# Exploring a nanobody's interface with a Clostridium protein

The target was a putative Se/S carrier protein-like domain-containing protein from Clostridium, possibly a single domain of it: MKDLNVCIIAFPSTSESVNLYKVLKNKRYNVVMIQTPCTISAGCARSIEIKENDLENIINEIKTNNIEIRGIFRKALSESTRRYYYEELSF

The starting binder was a nanobody (VHH) of 125 residues: QVQLQESGGGLVQPGGSLRLSCAASGFNLGAYNMSWVRQAPGEGREWVSYIEVFNDRPYYADSVKGRFTIARDNVKNTLYLLMDSLKSDDTAVYYCARSWISPERLLSGGGNAVWGQGTQVTVSS

In silico complex, binder last:
């Protein structure tokens, strides 16, 4: 499930991404700083890739630490087209 | 196991009030958008209200705005719907739902939504 069951957290600025990344690494979450996919953002932006199973706990960390995010996206597979896409979660 | 349990429904006269509760177990209610959705007899499901995960900002359908209040208590892990000035048109089964998607997408079956069993509200003169 390496290419599925992941979410991408996008941020309004690099400082928020670095802040959350430090919090999550300190709590030993398996997270990766990545370049934001072009389908989500056209700019040179950084995002955090997380396991979907960690999302509930990571949302609580975002709230507890008052970190601003732009959005959270889930990598999904369309059964009809058999193509991957990013589905924006509505918060 | 992940569950939502609605309660507080019943029979009430027009102009009356009810408070619905939705107890969550097996997950943290505060990490999700929480919605109230209703279904009148012979009708499709209608979005009533929802509360955002990050800002706790409430939203209401035009049909209930000013009469209903949504609230959540993260300590008790419970969602509430306070219904005032009830009308016969409010008669329905009321469901709570958790999701990470908008109410419009929730009604069309998107996302990994979890639904309660519903509680009946009947407004009868």

The site on the target combined a helical stretch, including Leu55, Glu56, Ile59, Asn60, Ile62 and Lys63, with Ile69 in a loop, Glu87 on a strand and the C-terminal tail of Leu89, Ser90 and Phe91. The nanobody faced it with all three binding loops, CDR1, CDR2 and CDR3. Numbering is sequential along each chain and follows no antibody scheme.

Binding was never measured, and every structure and outcome here came from computational prediction. Each variant made one substitution in the best design up to that point, called the template, and was compared with it.

1. Phe54Val, in CDR2, underperformed the starting template by a wide margin in silico. The phenylalanine ring had rested among the target's Ile59, Ile62, Lys63, Ile69 and Phe91, a largely hydrophobic patch. With valine, the nanobody could not be placed reliably on the target. Valine is also hydrophobic, but it was probably too short to span the same surface.

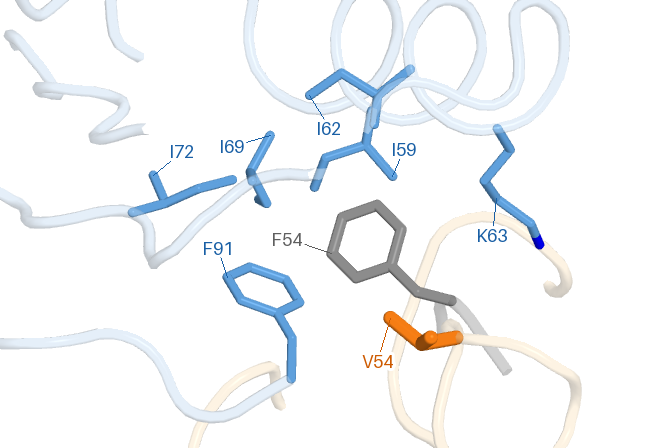
Phe54Val overlaid on the template's pose, with the old side chain in gray, the new one in orange and target residues Ile59, Ile62, Lys63, Ile69, Ile72 and Phe91 in blue. Here and below, any dashes link polar atoms that lie close in one sampled model; the text follows the consensus of the predictions, so the two can differ.

2. Arg105Asn, in CDR3, was expected to hurt, and the template stayed as it was. The arginine had formed a salt bridge with the target's Glu87. The variant's position on the target was uncertain, but a short, neutral amide cannot supply that charge pairing, which plausibly explained the setback.

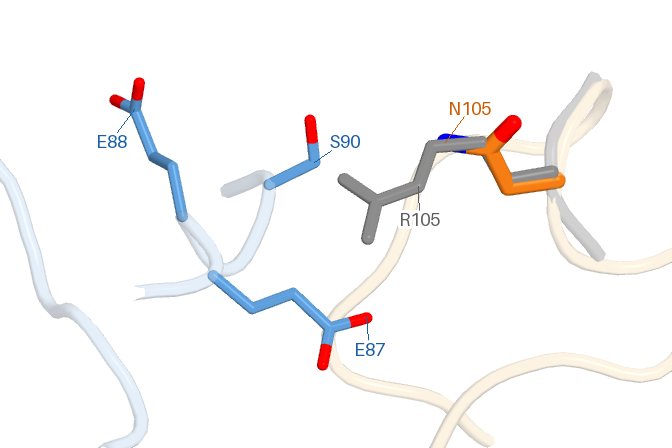
Arg105Asn beside target residues Glu87, Glu88 and Ser90.

3. The CDR2 substitution Val53Arg underperformed badly in silico. Valine had leaned against the target's Phe91 while its backbone hydrogen-bonded to the target's Lys63. No dependable arrangement emerged with arginine. A long, positive side chain may have been hard to fit into a compact space so near a lysine.

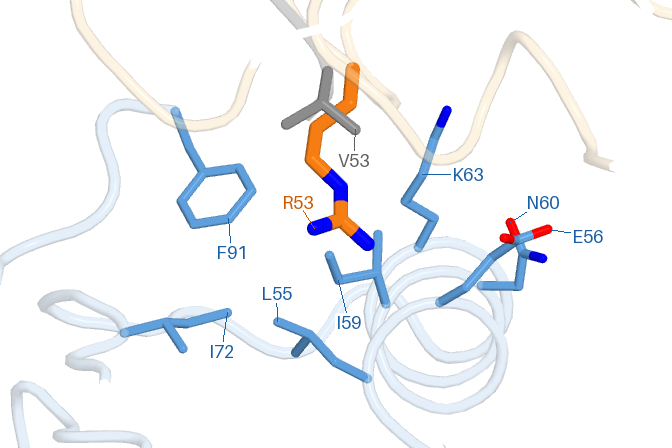
Val53Arg overlaid on the template's pose, among target residues including Ile59, Lys63 and Phe91.

4. Trp100Val, in CDR3, was expected to hurt severely. The tryptophan had bridged the target's helix and tail, contacting Leu55, Glu56, Ile59, Leu89 and Phe91, and had shared a backbone-to-backbone hydrogen bond with the target's Ser90. The variant had no convincing binding mode. Valine offers the same backbone groups, so the missing indole ring seemed the likelier cause.

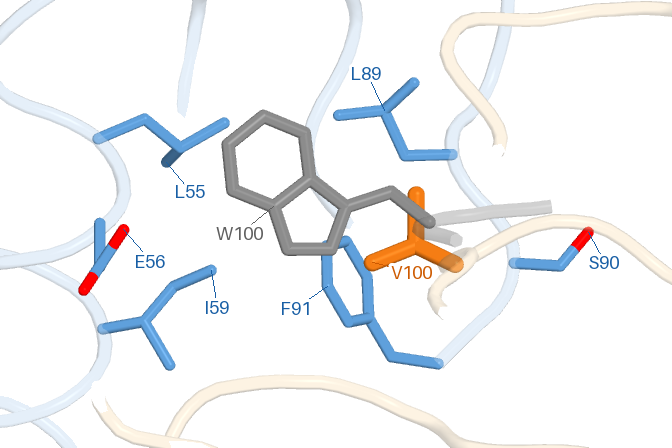
Trp100Val overlaid on the template's pose, with target residues Leu55, Glu56, Ile59, Leu89, Ser90 and Phe91.

5. With Asn28Tyr in CDR1, the design greatly underperformed the template in silico. The asparagine had hydrogen-bonded through its backbone to the target's Glu56, whereas the tyrosine variant gave no trustworthy contacts. A bulky ring may have kept this part of the loop from settling against the helix.

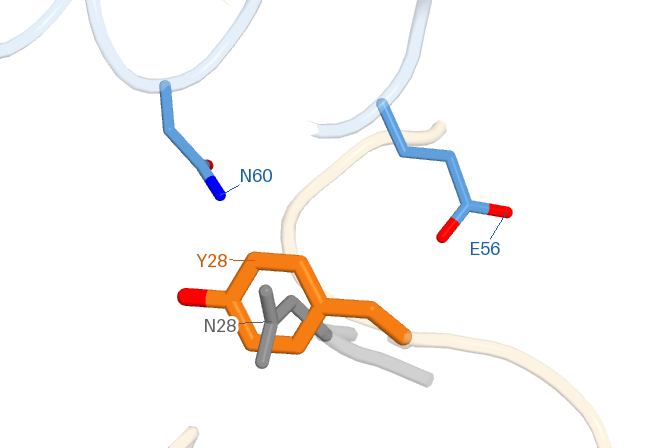
Asn28Tyr near target residues Glu56 and Asn60.

6. Ser102His, in CDR3, underperformed in silico and was dropped. The serine had only grazed the target's Ser90, and the histidine variant's placement was doubtful. So faint a contact explained little, although the larger ring could have crowded the tail or altered the loop.

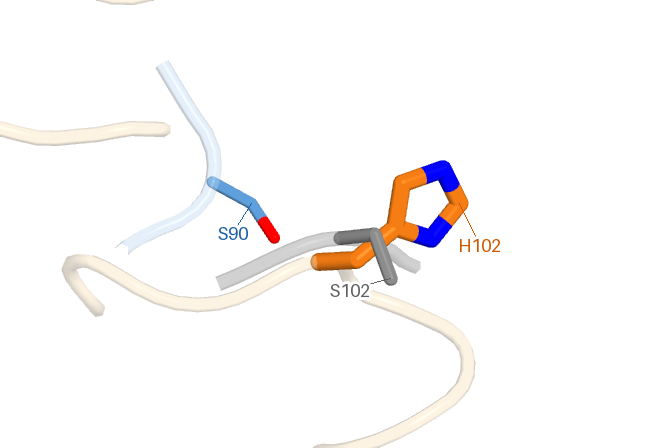
Ser102His next to the target's Ser90.

7. Gly30Glu, in CDR1, made essentially no difference in silico, so the template kept its glycine. Both residues formed a backbone hydrogen bond to the target's Lys63. A glutamate near a lysine might suggest a salt bridge, but none appeared, and the contact remained one that needed no side chain.

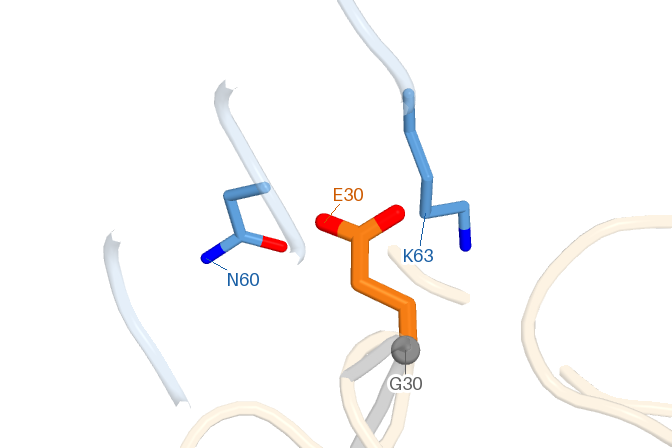
Gly30Glu with target residues Asn60 and Lys63.

8. Tyr32Asn, also in CDR1, was expected to hurt a great deal. The tyrosine had both lain against the target's Glu56 and hydrogen-bonded to it, and without it the complex was poorly defined. Asparagine can donate hydrogen bonds too, but it probably lacked the reach and broad face to do both jobs.

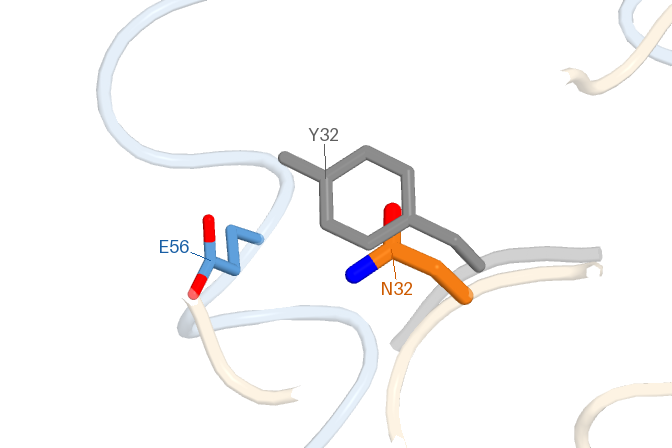
Tyr32Asn overlaid on the template's pose, beside the target's Glu56.

9. Ile101Thr, in CDR3, outperformed the starting design in silico and became the new template. Isoleucine and threonine each just brushed the target's Ser90, so the contacts did not account for the gain. One possibility was that a smaller, more polar side chain, still beta-branched, suited the edge of the interface.

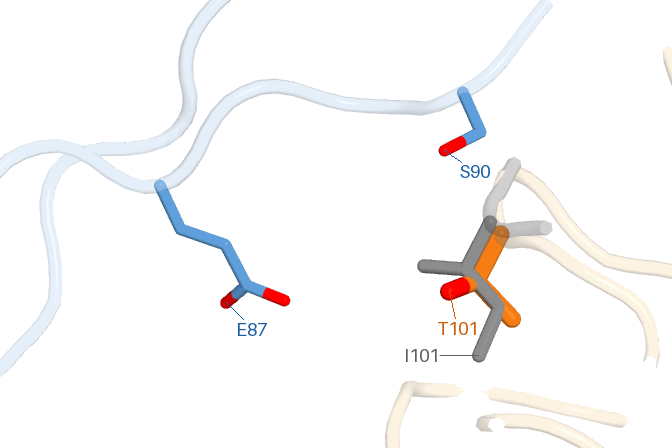
Ile101Thr with target residues Glu87 and Ser90.

10. Ala31Gly, in CDR1, underperformed the new template sharply in silico. The alanine had nestled against the target's Glu56 and Ile59, and the glycine variant found no clear seat on the target. Removing the methyl group likely cost some close packing, and glycine's flexibility may also have loosened the loop.

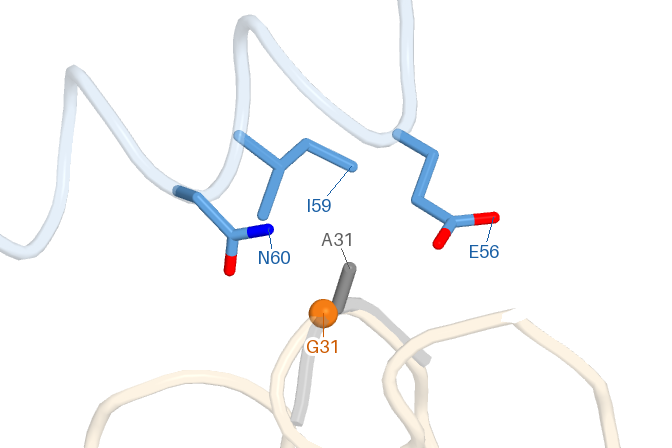
Ala31Gly overlaid on the template's pose, with target residues Glu56, Ile59 and Asn60.

11. Asn28Thr, in CDR1, was expected to help and joined Ile101Thr in the template. Before the change, the asparagine had made a backbone hydrogen bond to the target's Glu56 and a further bond to its Asn60. Threonine kept the backbone bond, gave up Asn60, and added both a hydrogen bond and packing with Glu56. The binder's Asn33 also came to rest against the target's Phe91. A compact hydroxyl-bearing side chain apparently suited this glutamate, whereas tyrosine, tried earlier, holds its hydroxyl much farther out.

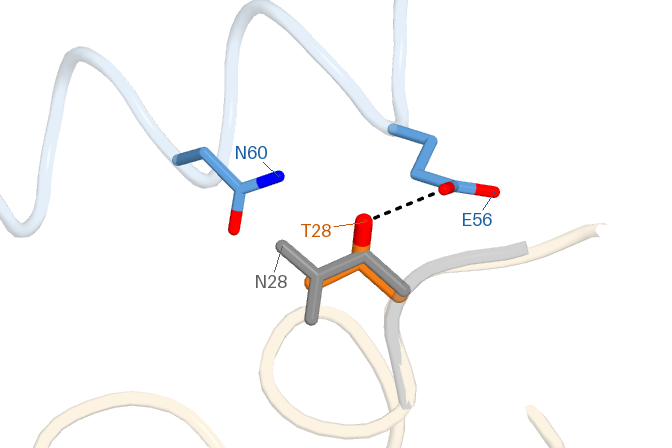
Asn28Thr beside target residues Glu56 and Asn60.

12. The CDR1 variant Ala31His underperformed heavily in silico. Alanine's fit against the target's Glu56 and Ile59 gave way to an unreliable complex, probably because the ring needed more room than the helix allowed. Together with the glycine result, this suggested a space about the size of a methyl group.

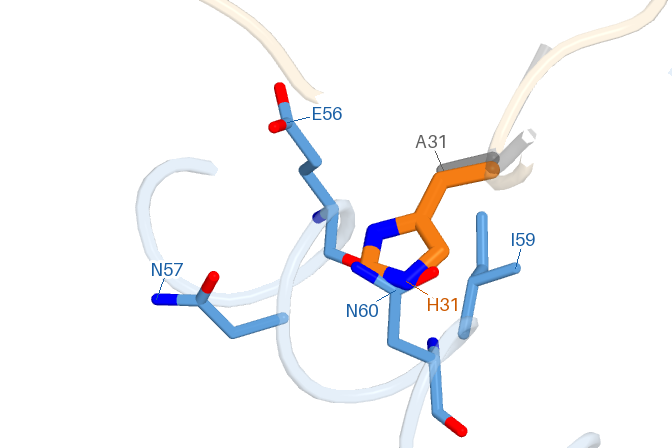
Ala31His overlaid on the template's pose, with target residues Glu56, Asn57, Ile59 and Asn60.

13. Gly30Ser, in CDR1, was expected to hurt and was not kept. Serine preserved the backbone hydrogen bond to the target's Lys63 and even added a bond to its Asn60, so the contacts left the decline unexplained. Nor was a simple lack of room persuasive, since the larger glutamate had been tolerated in an earlier template. An extra hydrogen bond did not guarantee a better design.

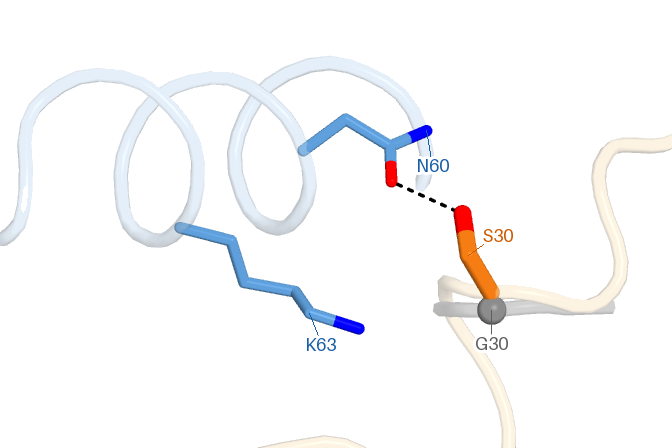
Gly30Ser near target residues Asn60 and Lys63.

14. Phe54Ile, in CDR2, was expected to hurt substantially. The ring's contacts with the target's Ile59, Ile62, Lys63, Ile69 and Phe91 had no dependable counterpart in the variant. Isoleucine is larger than valine and strongly hydrophobic, yet it too fell far short. The patch seemed to need the size and flat shape of an aromatic ring.

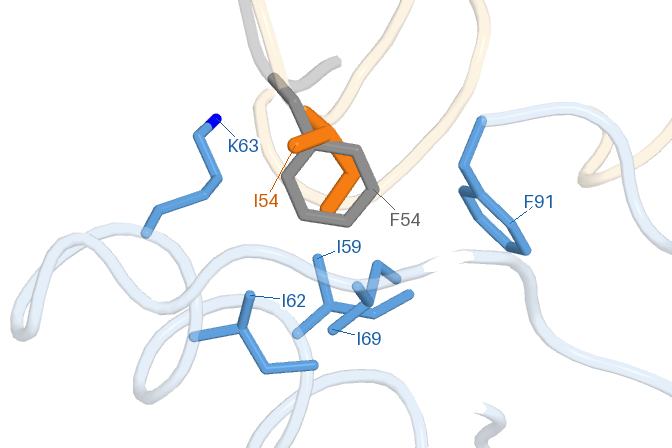
Phe54Ile among target residues Ile59, Ile62, Lys63, Ile69 and Phe91.

15. Glu52Asn, in the binder's CDR2, underperformed in silico. Glutamate had pressed against the target's Phe91, which the shorter asparagine scarcely reached. The binder's Asn33 and Trp100 lost their hydrogen bonds to the backbone of the target's Ser90, and its Ser102 bonded there instead. The binder's Phe54 also lost contact with the target's Lys63. This rearrangement suggested that the glutamate helped hold the tail in register with the loops.

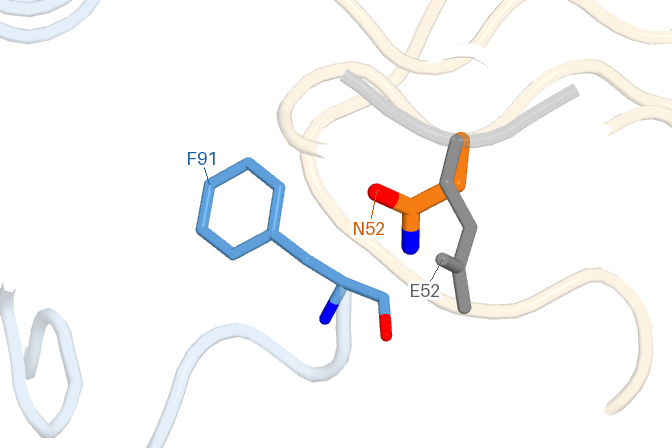
The binder's Glu52Asn next to the target's Phe91.

16. Arg98Gly, at the base of CDR3, underperformed the template by a long way in silico. The arginine had made only glancing contact with the target's Glu56, and glycine made no consistent contact at all. That small change hardly explained so large a drop. The arginine may have supported the loop's shape or supplied useful positive charge near an acidic surface.

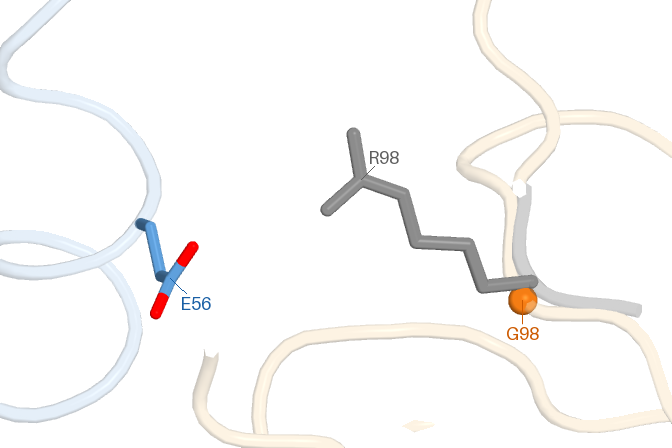
Arg98Gly with the target's Glu56.

17. Asn33His, in CDR1, was expected to hurt greatly. Like asparagine, histidine hydrogen-bonded to the backbone of the target's Ser90 and lay against its Phe91, and it added packing with Ser90. However, the binder's Glu52 no longer packed against the target's Phe91. The rigid ring may have disturbed its neighbor, though that loss alone did not clearly explain the size of the effect.

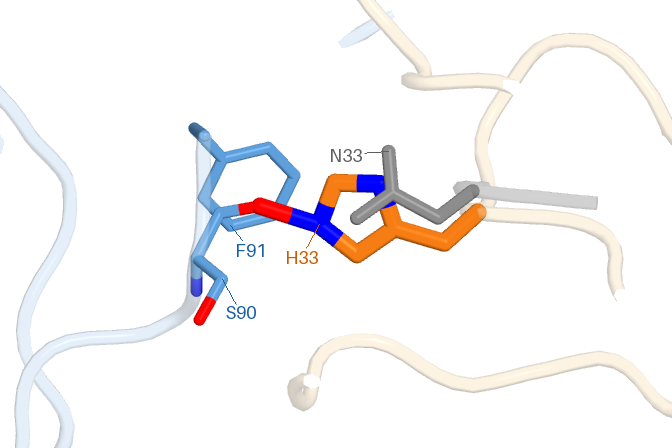
Asn33His beside target residues Ser90 and Phe91.

18. Asn33Arg, at the same position, outperformed the template in silico and was carried forward. Arginine lay along the target's Ser90 and Phe91 and hydrogen-bonded to the backbone of Phe91 in place of Ser90. Unlike histidine, it left the binder's Glu52 in contact with the target's Phe91. Its long, flexible side chain probably let it reach the end of the tail without displacing that neighbor.

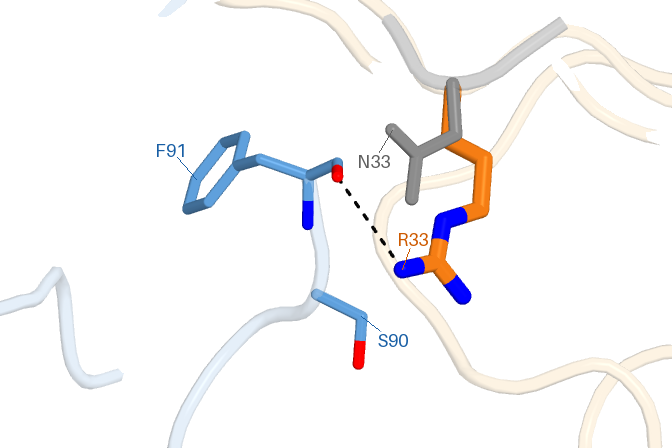
Asn33Arg beside target residues Ser90 and Phe91.

The best design overall combined Ile101Thr, Asn28Thr and Asn33Arg. It far outperformed the starting nanobody in silico, and its interface was predicted with confidence.

Its sequence was: QVQLQESGGGLVQPGGSLRLSCAASGFTLGAYRMSWVRQAPGEGREWVSYIEVFNDRPYYADSVKGRFTIARDNVKNTLYLLMDSLKSDDTAVYYCARSWTSPERLLSGGGNAVWGQGTQVTVSS

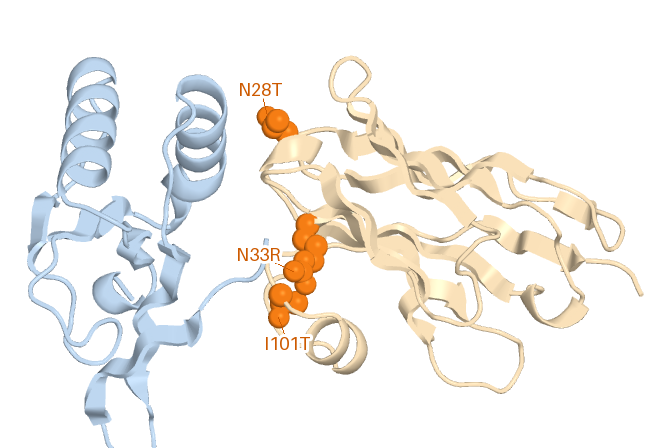
The whole final complex, with the target in pale blue, the binder in pale orange and the side chains introduced by Asn28Thr, Asn33Arg and Ile101Thr as orange spheres.

For this target, the predictions favored a binder built around aromatic anchors: Phe54 on the hydrophobic patch around the target's Ile59, Ile62 and Ile69, and Trp100 between its helix and tail. Against the target's Glu56, they favored a compact hydrogen-bond donor at binder position 28, alanine at 31 and tyrosine at 32. The target's tail was best served by the binder's long, flexible Arg33 alongside Glu52 and a compact Val53. In CDR3, the preferred residues were Arg105 opposite the target's Glu87 and, for less evident reasons, Arg98, Thr101 and Ser102.

The predictions disfavored trading the binder's interface aromatics for smaller side chains, removing either CDR3 arginine, shortening Glu52 or stripping the methyl group from Ala31. They also went against the bulky residues tried at binder positions 28, 31, 53 and 102, and against histidine at 33 and serine at 30, even though those last two added contacts of their own.